The target is a RelE family toxin of a type II toxin-antitoxin system, from Methanoregula, and the binder is a nanobody. Residues are counted straight along each chain.

Target sequence: MTYTIVANPEVEATFGKMAKKDVARFGQIIKKLQELGENPAIGKPLHRPMQGLRRVHIGHFILTYKFEKKKGLITLVDYAHHDEAYS

Starting nanobody, the first parent: QVQLVESGGGLAQAGGSLRLSCAASGRLSDFYTMAWFRQPPGKEREFVAAGYGGGRSAYYADSVKGRFTISRDNAKNTVYLQMNSLKPEDTAVYYCAASRALYTNNEDGYDYWGQGTQVTVSS

This is the structural model for those sequences.
């Protein structure tokens, strides 16, 4: 399966800052994105009211995303510390 | 908008090396993903290598892993493909491609393409 990964504007802005200021963490994120691009089903599916979303852990942070198999598209919708991600 | 122009192709002997360059007319730092594809004679275009995260991570097709290295220099707006230990099977037109996506291993995920440069490897 082939996928393209994009992010909503808030996640993209966060990753843009991180790419400059926290190279090691950004590297960990990119490795996880490569895993997701090969198999987006590895994340834990969420239930109502967040049906259709999945989550994976990257260290102490949670990456929330959705994927559309028909479009080959993964959209990153949230990236937050574990304590904040469940709010 | 960006325009991509490849250079550095040509003739090489098996076991030799070539370095391809891909010059961008726009800011290369605006693209998280840059890649090289190739089209061997009579075959479909195939993935070669991609640089993700603005060049912080790379992925290679199994057929070139350990022999080819993708890199970029954002100050020069240029992406490179260092090709070592060349084989006749590496003969192809090589294309540079760019995407604003954070990751893509799908040809359709690349929005901008160069016109290609011929690499020919003789035995």
């Amino acid at each position: 399966m082939t996928y393209t990964i994009v992010a909503n504007p808030e996640v993209e802005a966060t990753f843009g800052k991180m790419a400059k200021k926290d190279v090691a963490r950004f590297g960990q994120i990119i490795k996880k994105l490569q895993e997701l691009g090969e198999n987006p089903a590895i994340g834990k599916p969420l239930h109502r009211p967040m049906q259709g979303l999945r989550r994976v852990h990257i260290g102490h942070f949670i990456l929330t995303y959705k994927f559309e198999k028909k479009k080959g598209l993964i959209t990153l919708v949230d990236y937050a510390h574990h304590d904040e991600a469940y709010s | 908008q960006v325009q991509l122009v490849e250079s550095g192709g040509g003739l090489a002997q098996a076991g030799g090396s070539l370095r391809l360059s891909c010059a961008a007319s726009g800011r290369l730092s605006d693209f998280y993903t840059m890649a090289w594809f190739r089209q061997p004679p009579g075959k479909e275009r195939e993935f070669v290598a991609a640089g993700y995260g603005g060049g912080r991570s790379a992925y290679y097709a199994d057929s070139v892993k350990g022999r080819f290295t993708i890199s970029r220099d954002n100050a020069k707006n240029t992406v490179y493909l260092q090709m070592n230990s060349l084989k006749p099977e590496d003969t192809a037109v090589y294309y540079c491609a760019a995407s604003r996506a954070l990751y893509t291993n799908n040809e359709d995920g690349y929005d901008y393409w160069g016109q290609g440069t011929q690499v020919t490897v003789s035995s």

Every structure and outcome below is a model's computed view of the interface, not a laboratory measurement.

## Round 1: CDR2 and CDR3 together

What is the predicted binding outcome of S57T/L102E/Y103D/T104W? A large reduction, so the parent stays. In the parent, binder S57 touches target I30, and L102 lies against F15 and L33. Y103 covers I5, Q34 and G37, while T104 hydrogen-bonds to T4. L102 and Y103 also pair backbone to backbone with I5. With the swaps, the model finds no clear placement for any of the four. A likely reason is that L102E puts a charge where a greasy side chain met F15 and L33, but four swaps came together, so none can be singled out.

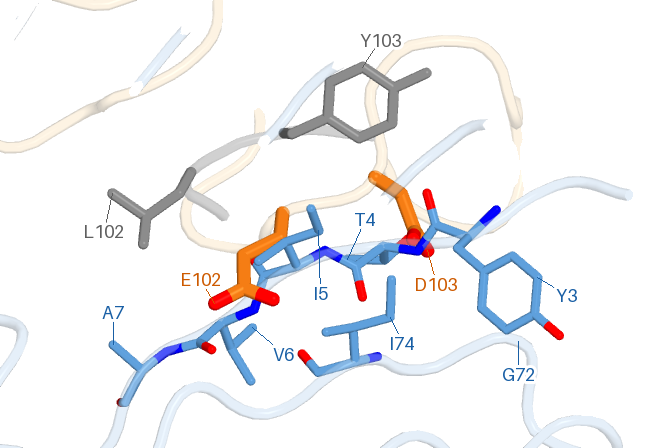
L102E and Y103D laid onto the earlier design's pose, with the old side chains gray, the new ones orange and target residues including T4, I5 and A7 blue. Dashes in these pictures mark polar contacts in a single prediction; the text counts only contacts that most of the models share.

## Round 2: one CDR3 tyrosine

Is the Y103G variant going to bind the target worse? Yes, much worse, by prediction, and the parent stands. This swap is alone, so the loss belongs to position 103. Tyrosine's side chain covers I5, Q34 and G37 on the target. Glycine has no side chain to do that, which probably explains the drop. The backbone pairing with I5 is no longer confidently placed either.

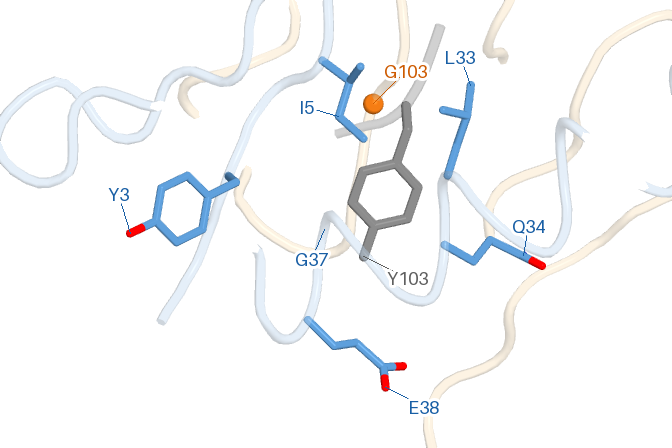
Y103G laid onto the earlier design's pose, near target residues I5, L33, Q34 and G37.

## Round 3: one swap in each CDR

If Y32S/S57D/Y103F were the only difference from the parent, would predicted binding remain the same? No, it would decrease sharply, and the parent is kept. Y32 rests on target E12, S57 on I30, and Y103 on I5, Q34 and G37; afterward none of the three has a dependable position. Y103F keeps the aromatic ring and loses only the hydroxyl, while Y32S gives up a ring entirely and S57D brings a charge toward I30. Any of these could matter, and the round can't separate them.

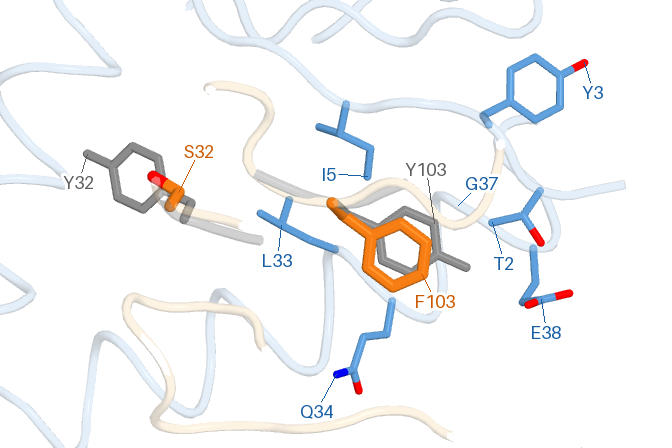
Y103F and Y32S, near target residues T2, I5, Q34 and G37.

## Round 4: two tyrosines out, one in

What is the predicted binding outcome of Y32S/Y52A/T104Y? A large reduction; the parent is unchanged. Two aromatic side chains leave: Y32, which meets target E12, and Y52, which meets Q34. At 104, a small residue bonded to T4 becomes a bulky one. The model can't place any of the three new residues with confidence. Lost aromatic surface is a plausible cause, though the effect of T104Y is tangled up with it.

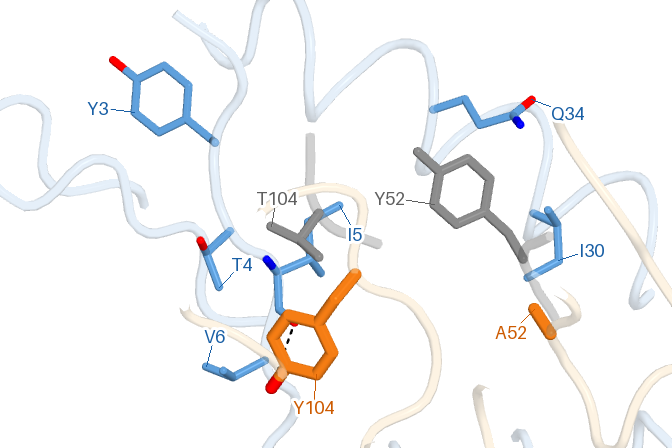
T104Y and Y52A, near target residues T4, I5, I30 and Q34.

## Round 5: CDR1, CDR2 and the CDR3 tip

Is the L28T/R56E/S57N/N105T variant going to bind the target worse? No, much better, by prediction. All four swaps carry forward into a new parent.

Position 28 has no steady contact before or after. R56 gives up its side-chain hydrogen bond to the backbone of target A19, along with its contact with A19 and F26; E56 only grazes V23. N105 sat against T2, and T105 touches it lightly. The clear gain is at 57, where the asparagine side chain hydrogen-bonds to the backbone of V23 and G27 and also meets F26, G27 and I30. Elsewhere, Y32 gains a hydrogen bond to E12, and Y52 moves from Q34 to A19 and F26.

Asparagine's longer, polar side chain probably helps here, but the four swaps were never tested apart.

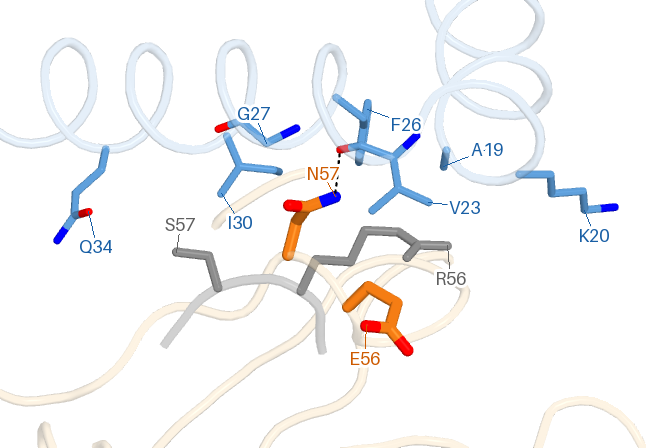
S57N and R56E, near target residues A19, V23, F26, G27 and I30.

## Round 6: three along CDR3

If Y103N/N106D/G109D were the only difference from the new parent, would predicted binding remain the same? No, it would decrease sharply, so the parent holds. Y103 now covers target I5, L33 and Q34, and the N106 side chain hydrogen-bonds to the backbone of T2. G109 comes only faintly near T4. None of the replacements is confidently placed. Y103N trades a large aromatic side chain for a small polar one, a likely contributor, but the two added acids may share the blame.

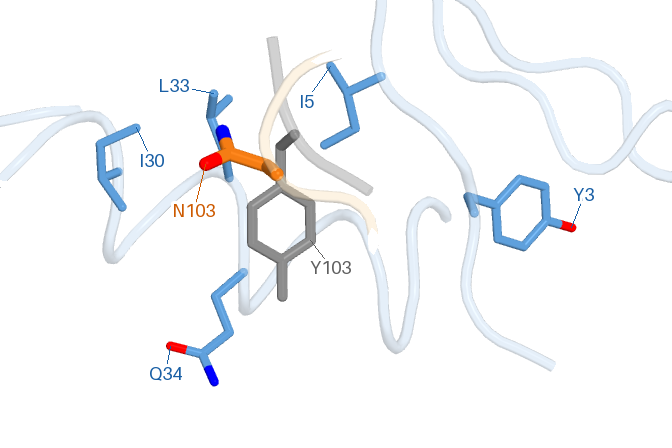
Y103N laid onto the earlier design's pose, near target residues I5, I30, L33 and Q34.

## Round 7: an acid in CDR2

What is the predicted binding outcome of Y52D? A reduction, plain but not among the largest, and the parent stays. Y52 rests on target A19 and F26; D52 still reaches F26 but leaves A19 uncovered. The shorter side chain, with no ring, probably covers less of the surface. Is its negative charge also to blame? This round alone can't say.

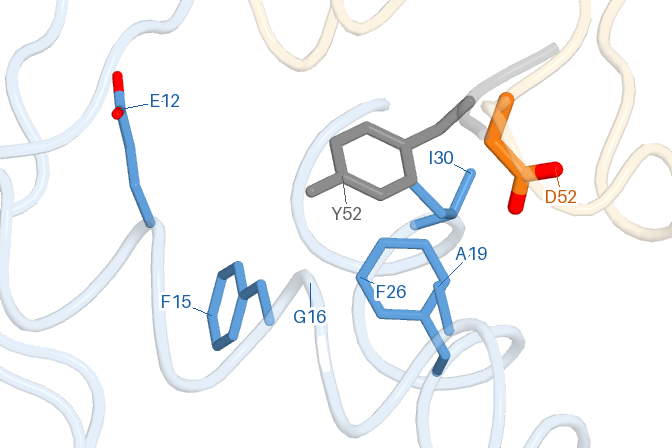
Y52D, near target residues A19, F26 and I30.

## Round 8: three tyrosines at once

Is the Y32L/Y52F/Y103D variant going to bind the target worse? Yes, much worse, by prediction, and the parent remains. Y32 had been hydrogen-bonded to target E12, Y52 sat on A19 and F26, and Y103 covered I5, L33 and Q34. The model loses track of all three positions. Y103D swaps an aromatic ring for a charge beside I5 and L33, which may weigh heavily. Y32L and Y52F are milder changes on paper, yet this round doesn't clear them.

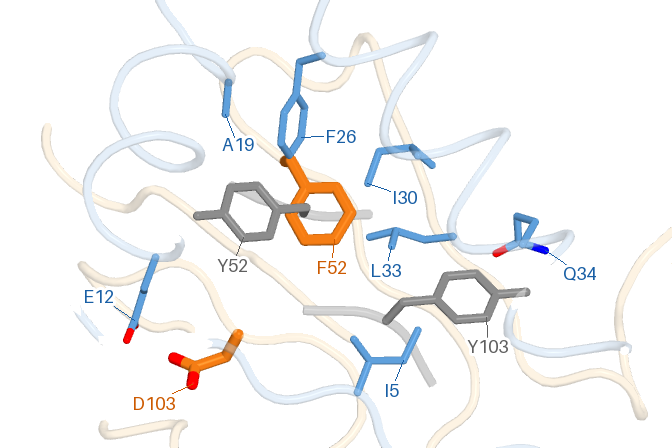
Y52F and Y103D, near target residues I5, A19, F26, L33 and Q34.

## Round 9: the uncharged cousin

If Y52N were the only difference from the parent, would predicted binding remain the same? No, it would decrease, again plainly rather than drastically. The parent is kept. N52 behaves as D52 did, holding on to target F26 and losing A19. Asparagine is close to aspartate in size but carries no charge, so the shared loss points to the missing tyrosine ring more than to charge.

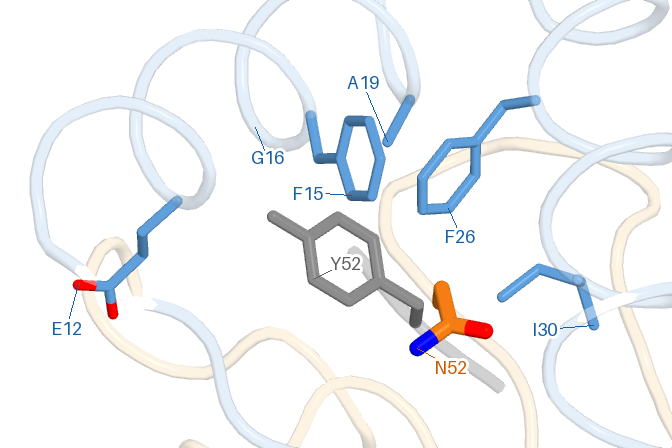
Y52N, near target residues A19, F26 and I30.

## Round 10: a longer polar residue

What is the predicted binding outcome of T104Q? A large reduction, and the parent stays. Yet Q104 keeps both the hydrogen bond and the contact with target T4. The differences lie next door: Y103 trades L33 for G37, and N106 loses its side-chain bond to the backbone of T2. Glutamine's greater length may disturb its neighbors, although these modest shifts hardly account for so large a drop.

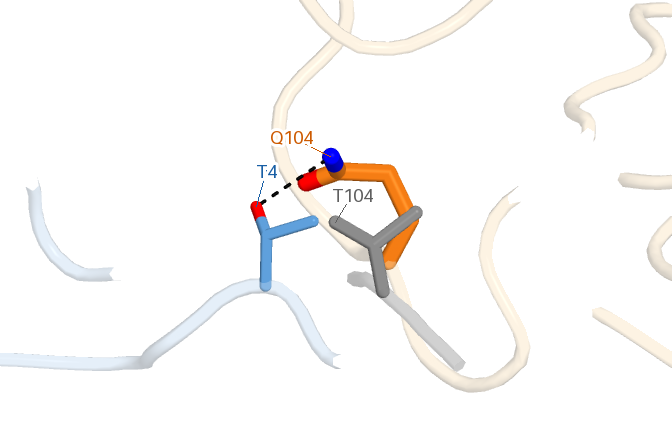
T104Q, near target residue T4.

## Round 11: charges and a greasy swap

Is the Y103E/T104V/G109K variant going to bind the target worse? Yes, much worse, by prediction; nothing carries forward. Y103 had covered target I5, L33 and Q34, and T104 had bonded to T4, while G109 barely approached T4. No replacement settles into a trusted position. T104V nearly preserves size but removes the hydroxyl, and Y103E puts a charge near greasy residues. Either could hurt, and the round leaves them entangled.

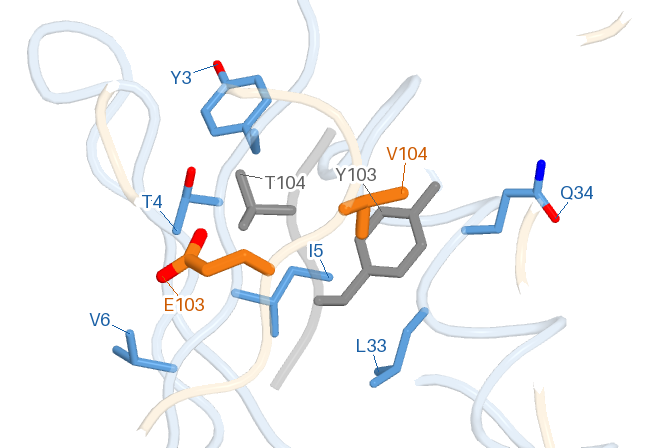
Y103E and T104V laid onto the earlier design's pose, near target residues T4, I5, L33 and Q34.

## Round 12: glycine at 103 once more

If Y103G were the only difference from the current parent, would predicted binding remain the same? No, it would decrease sharply, and the parent stands. The background now includes N57 and its companions, but the answer matches the earlier one. The side chain that covered target I5, L33 and Q34 is gone, and the improved CDR2 evidently doesn't make up for it in the model.

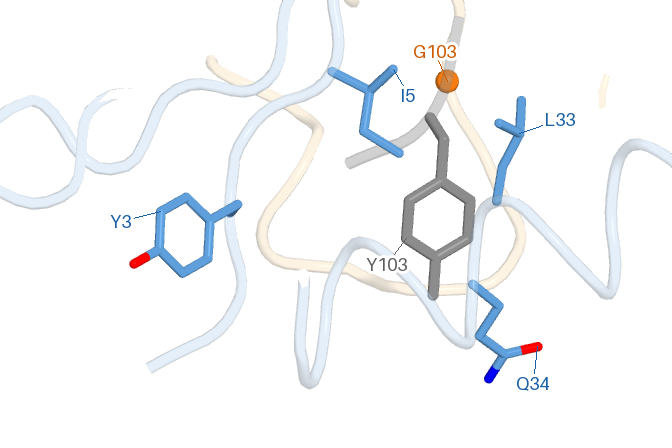
Y103G, near target residues I5, L33 and Q34.

## Round 13: a small residue grows

What is the predicted binding outcome of A101I? A large reduction, and the parent stays. A101 makes only light contact with target T4, I5 and V6, so why would it matter? Isoleucine is much bulkier than alanine, and there may be little room for it here. That is an inference, since the model gives I101 no reliable placement.

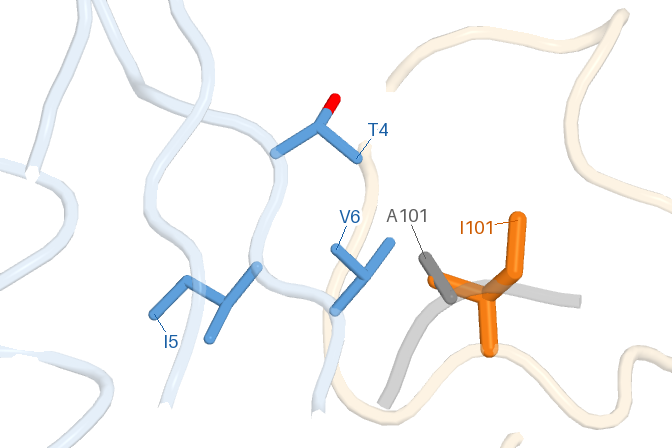
A101I, near target residues T4, I5 and V6.

## Round 14: three more in CDR3

Is the A101V/L102D/N106Y variant going to bind the target worse? Yes, much worse, by prediction, leaving the parent in place. L102 now rests on target A7 and F15 and pairs through its backbone with I5, while N106 holds the backbone of T2. All three positions become uncertain. An aspartate facing A7 and F15 is a poor match in polarity, a likely part of the loss, but A101V and N106Y changed alongside it.

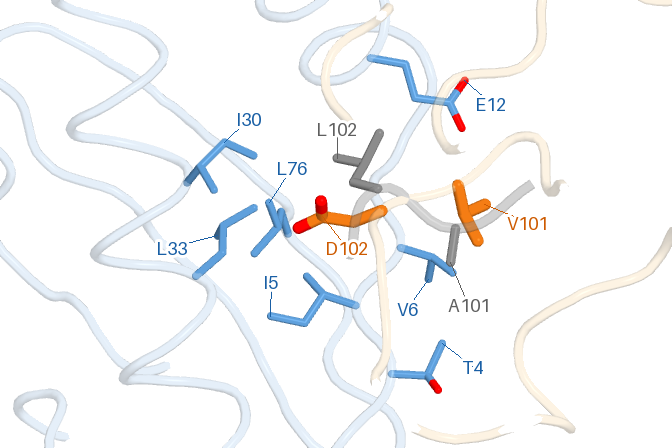
L102D and A101V laid onto the earlier design's pose, near target residues T4, I5, V6 and L33.

## Round 15: three neighbors in a row

If Y103D/T104I/T105V were the only difference from the parent, would predicted binding remain the same? No, it would decrease sharply, and the parent holds. Contacts with target I5, L33 and Q34 from 103, with T4 from 104, and the light touch on T2 from 105 all lose their confident placement. T104I and T105V both strip out a hydroxyl, and Y103D removes a ring. The combined loss can't be divided among them.

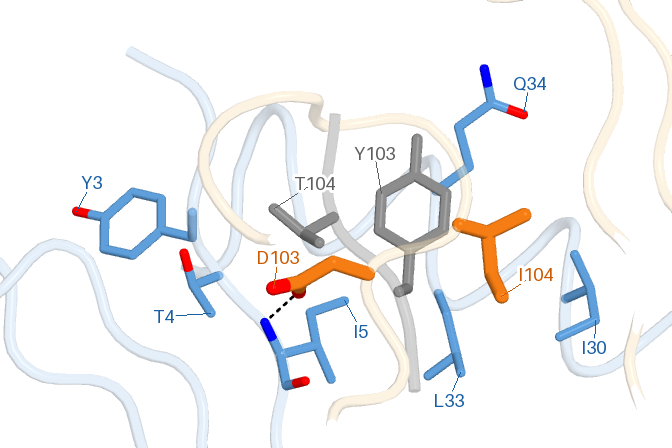
Y103D and T104I, near target residues T4, I5, L33 and Q34.

## Round 16: back to CDR2

What is the predicted binding outcome of E56L/N57H/A101D? A large reduction; the parent is unchanged. E56 only brushes target V23, whereas N57 bonds through its side chain to the backbone of V23 and G27. Neither new CDR2 residue is securely placed, nor is D101. Losing asparagine's bonds is a reasonable suspect, but A101D also puts a charge into a tight spot.

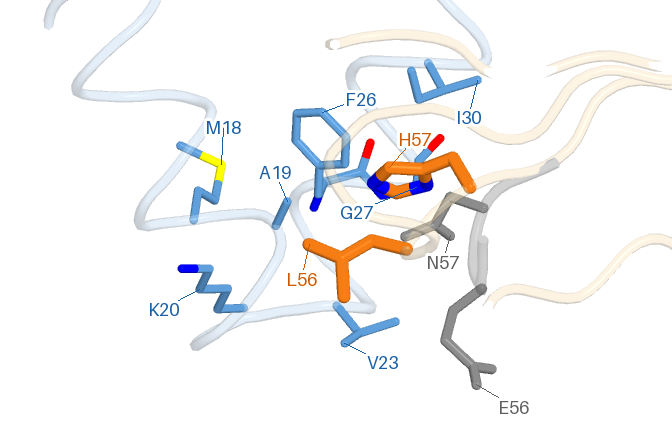
N57H and E56L laid onto the earlier design's pose, near target residues A19, V23, F26, G27 and I30.

## Round 17: one methyl fewer

Is the T104S variant going to bind the target worse? No, better, by prediction, so S104 joins the parent. The listed contacts are the same before and after: a hydrogen bond to target T4, and close contact with it. They don't explain the gain. Serine is slightly smaller and keeps the hydroxyl, so a little extra room may help.

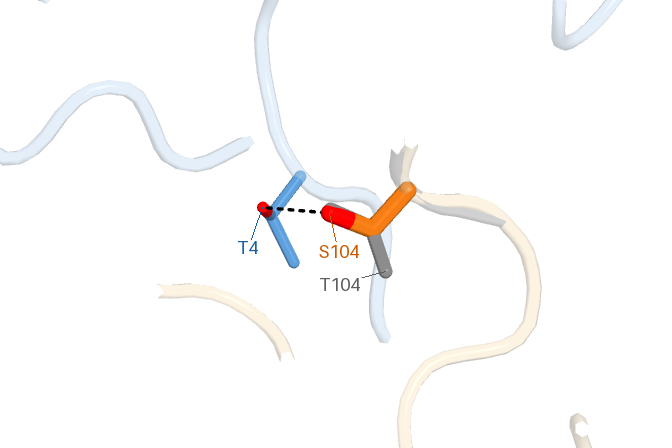
T104S, near target residue T4.

## Round 18: three greasier choices

If Y32I/M34I/G53W were the only difference from the parent, would predicted binding remain the same? No, it would increase, and all three swaps are carried forward. I32 gives up the hydrogen bond to target E12 but still rests on it. Positions 34 and 53 have no steady contact before or after. Around them, Y52, Y59 and Y103 all gain contact with I30, while Y52 leaves A19 and N57 drops its bond to the backbone of G27. More greasy contact at I30 may outweigh those losses, though which swap brings it about is unknown.

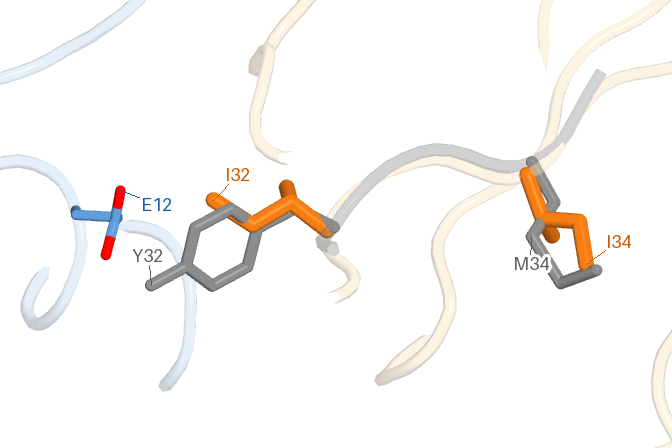
Y32I and M34I, near target residue E12.

This last parent is the best design overall, predicted to bind far better than the start. It carries L28T/Y32I/M34I/G53W/R56E/S57N/T104S/N105T.

Final nanobody: QVQLVESGGGLAQAGGSLRLSCAASGRTSDFITIAWFRQPPGKEREFVAAGYWGGENAYYADSVKGRFTISRDNAKNTVYLQMNSLKPEDTAVYYCAASRALYSTNEDGYDYWGQGTQVTVSS

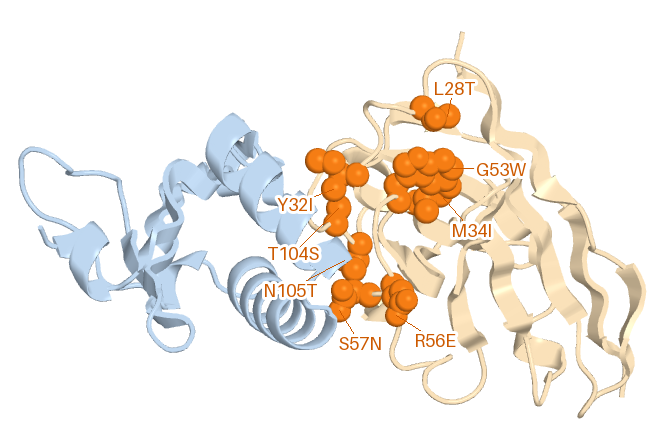
The whole final complex, target pale blue and binder pale orange, with side chains that differ from the start as orange spheres.

## What this target wants from a binder

The predictions favor a CDR3 that lies along target T2, T4 and I5. Position 103 wants tyrosine: glycine alone fails twice, and every other replacement fails in company. Position 102 appears to want a greasy side chain against A7 and F15, since both acids tried there sit in losing sets. Position 104 favors something small with a hydroxyl; glutamine alone is much worse, even with its bond to T4 intact. Position 101 should stay small, because isoleucine alone is costly. At 106, asparagine holds T2, and both of its replacements fall in losing groups.

In CDR2, position 52 favors an aromatic residue over F26 and I30, as aspartate and asparagine each weaken it alone. Asparagine at 57 looks valuable for its bond to the V23 backbone, though it arrived with other swaps. Position 32 is less settled: isoleucine appears in a winning set, serine and leucine in losing ones.

What should be avoided? Above all, charges or lost side chains at 103, and extra bulk at 101 or 104.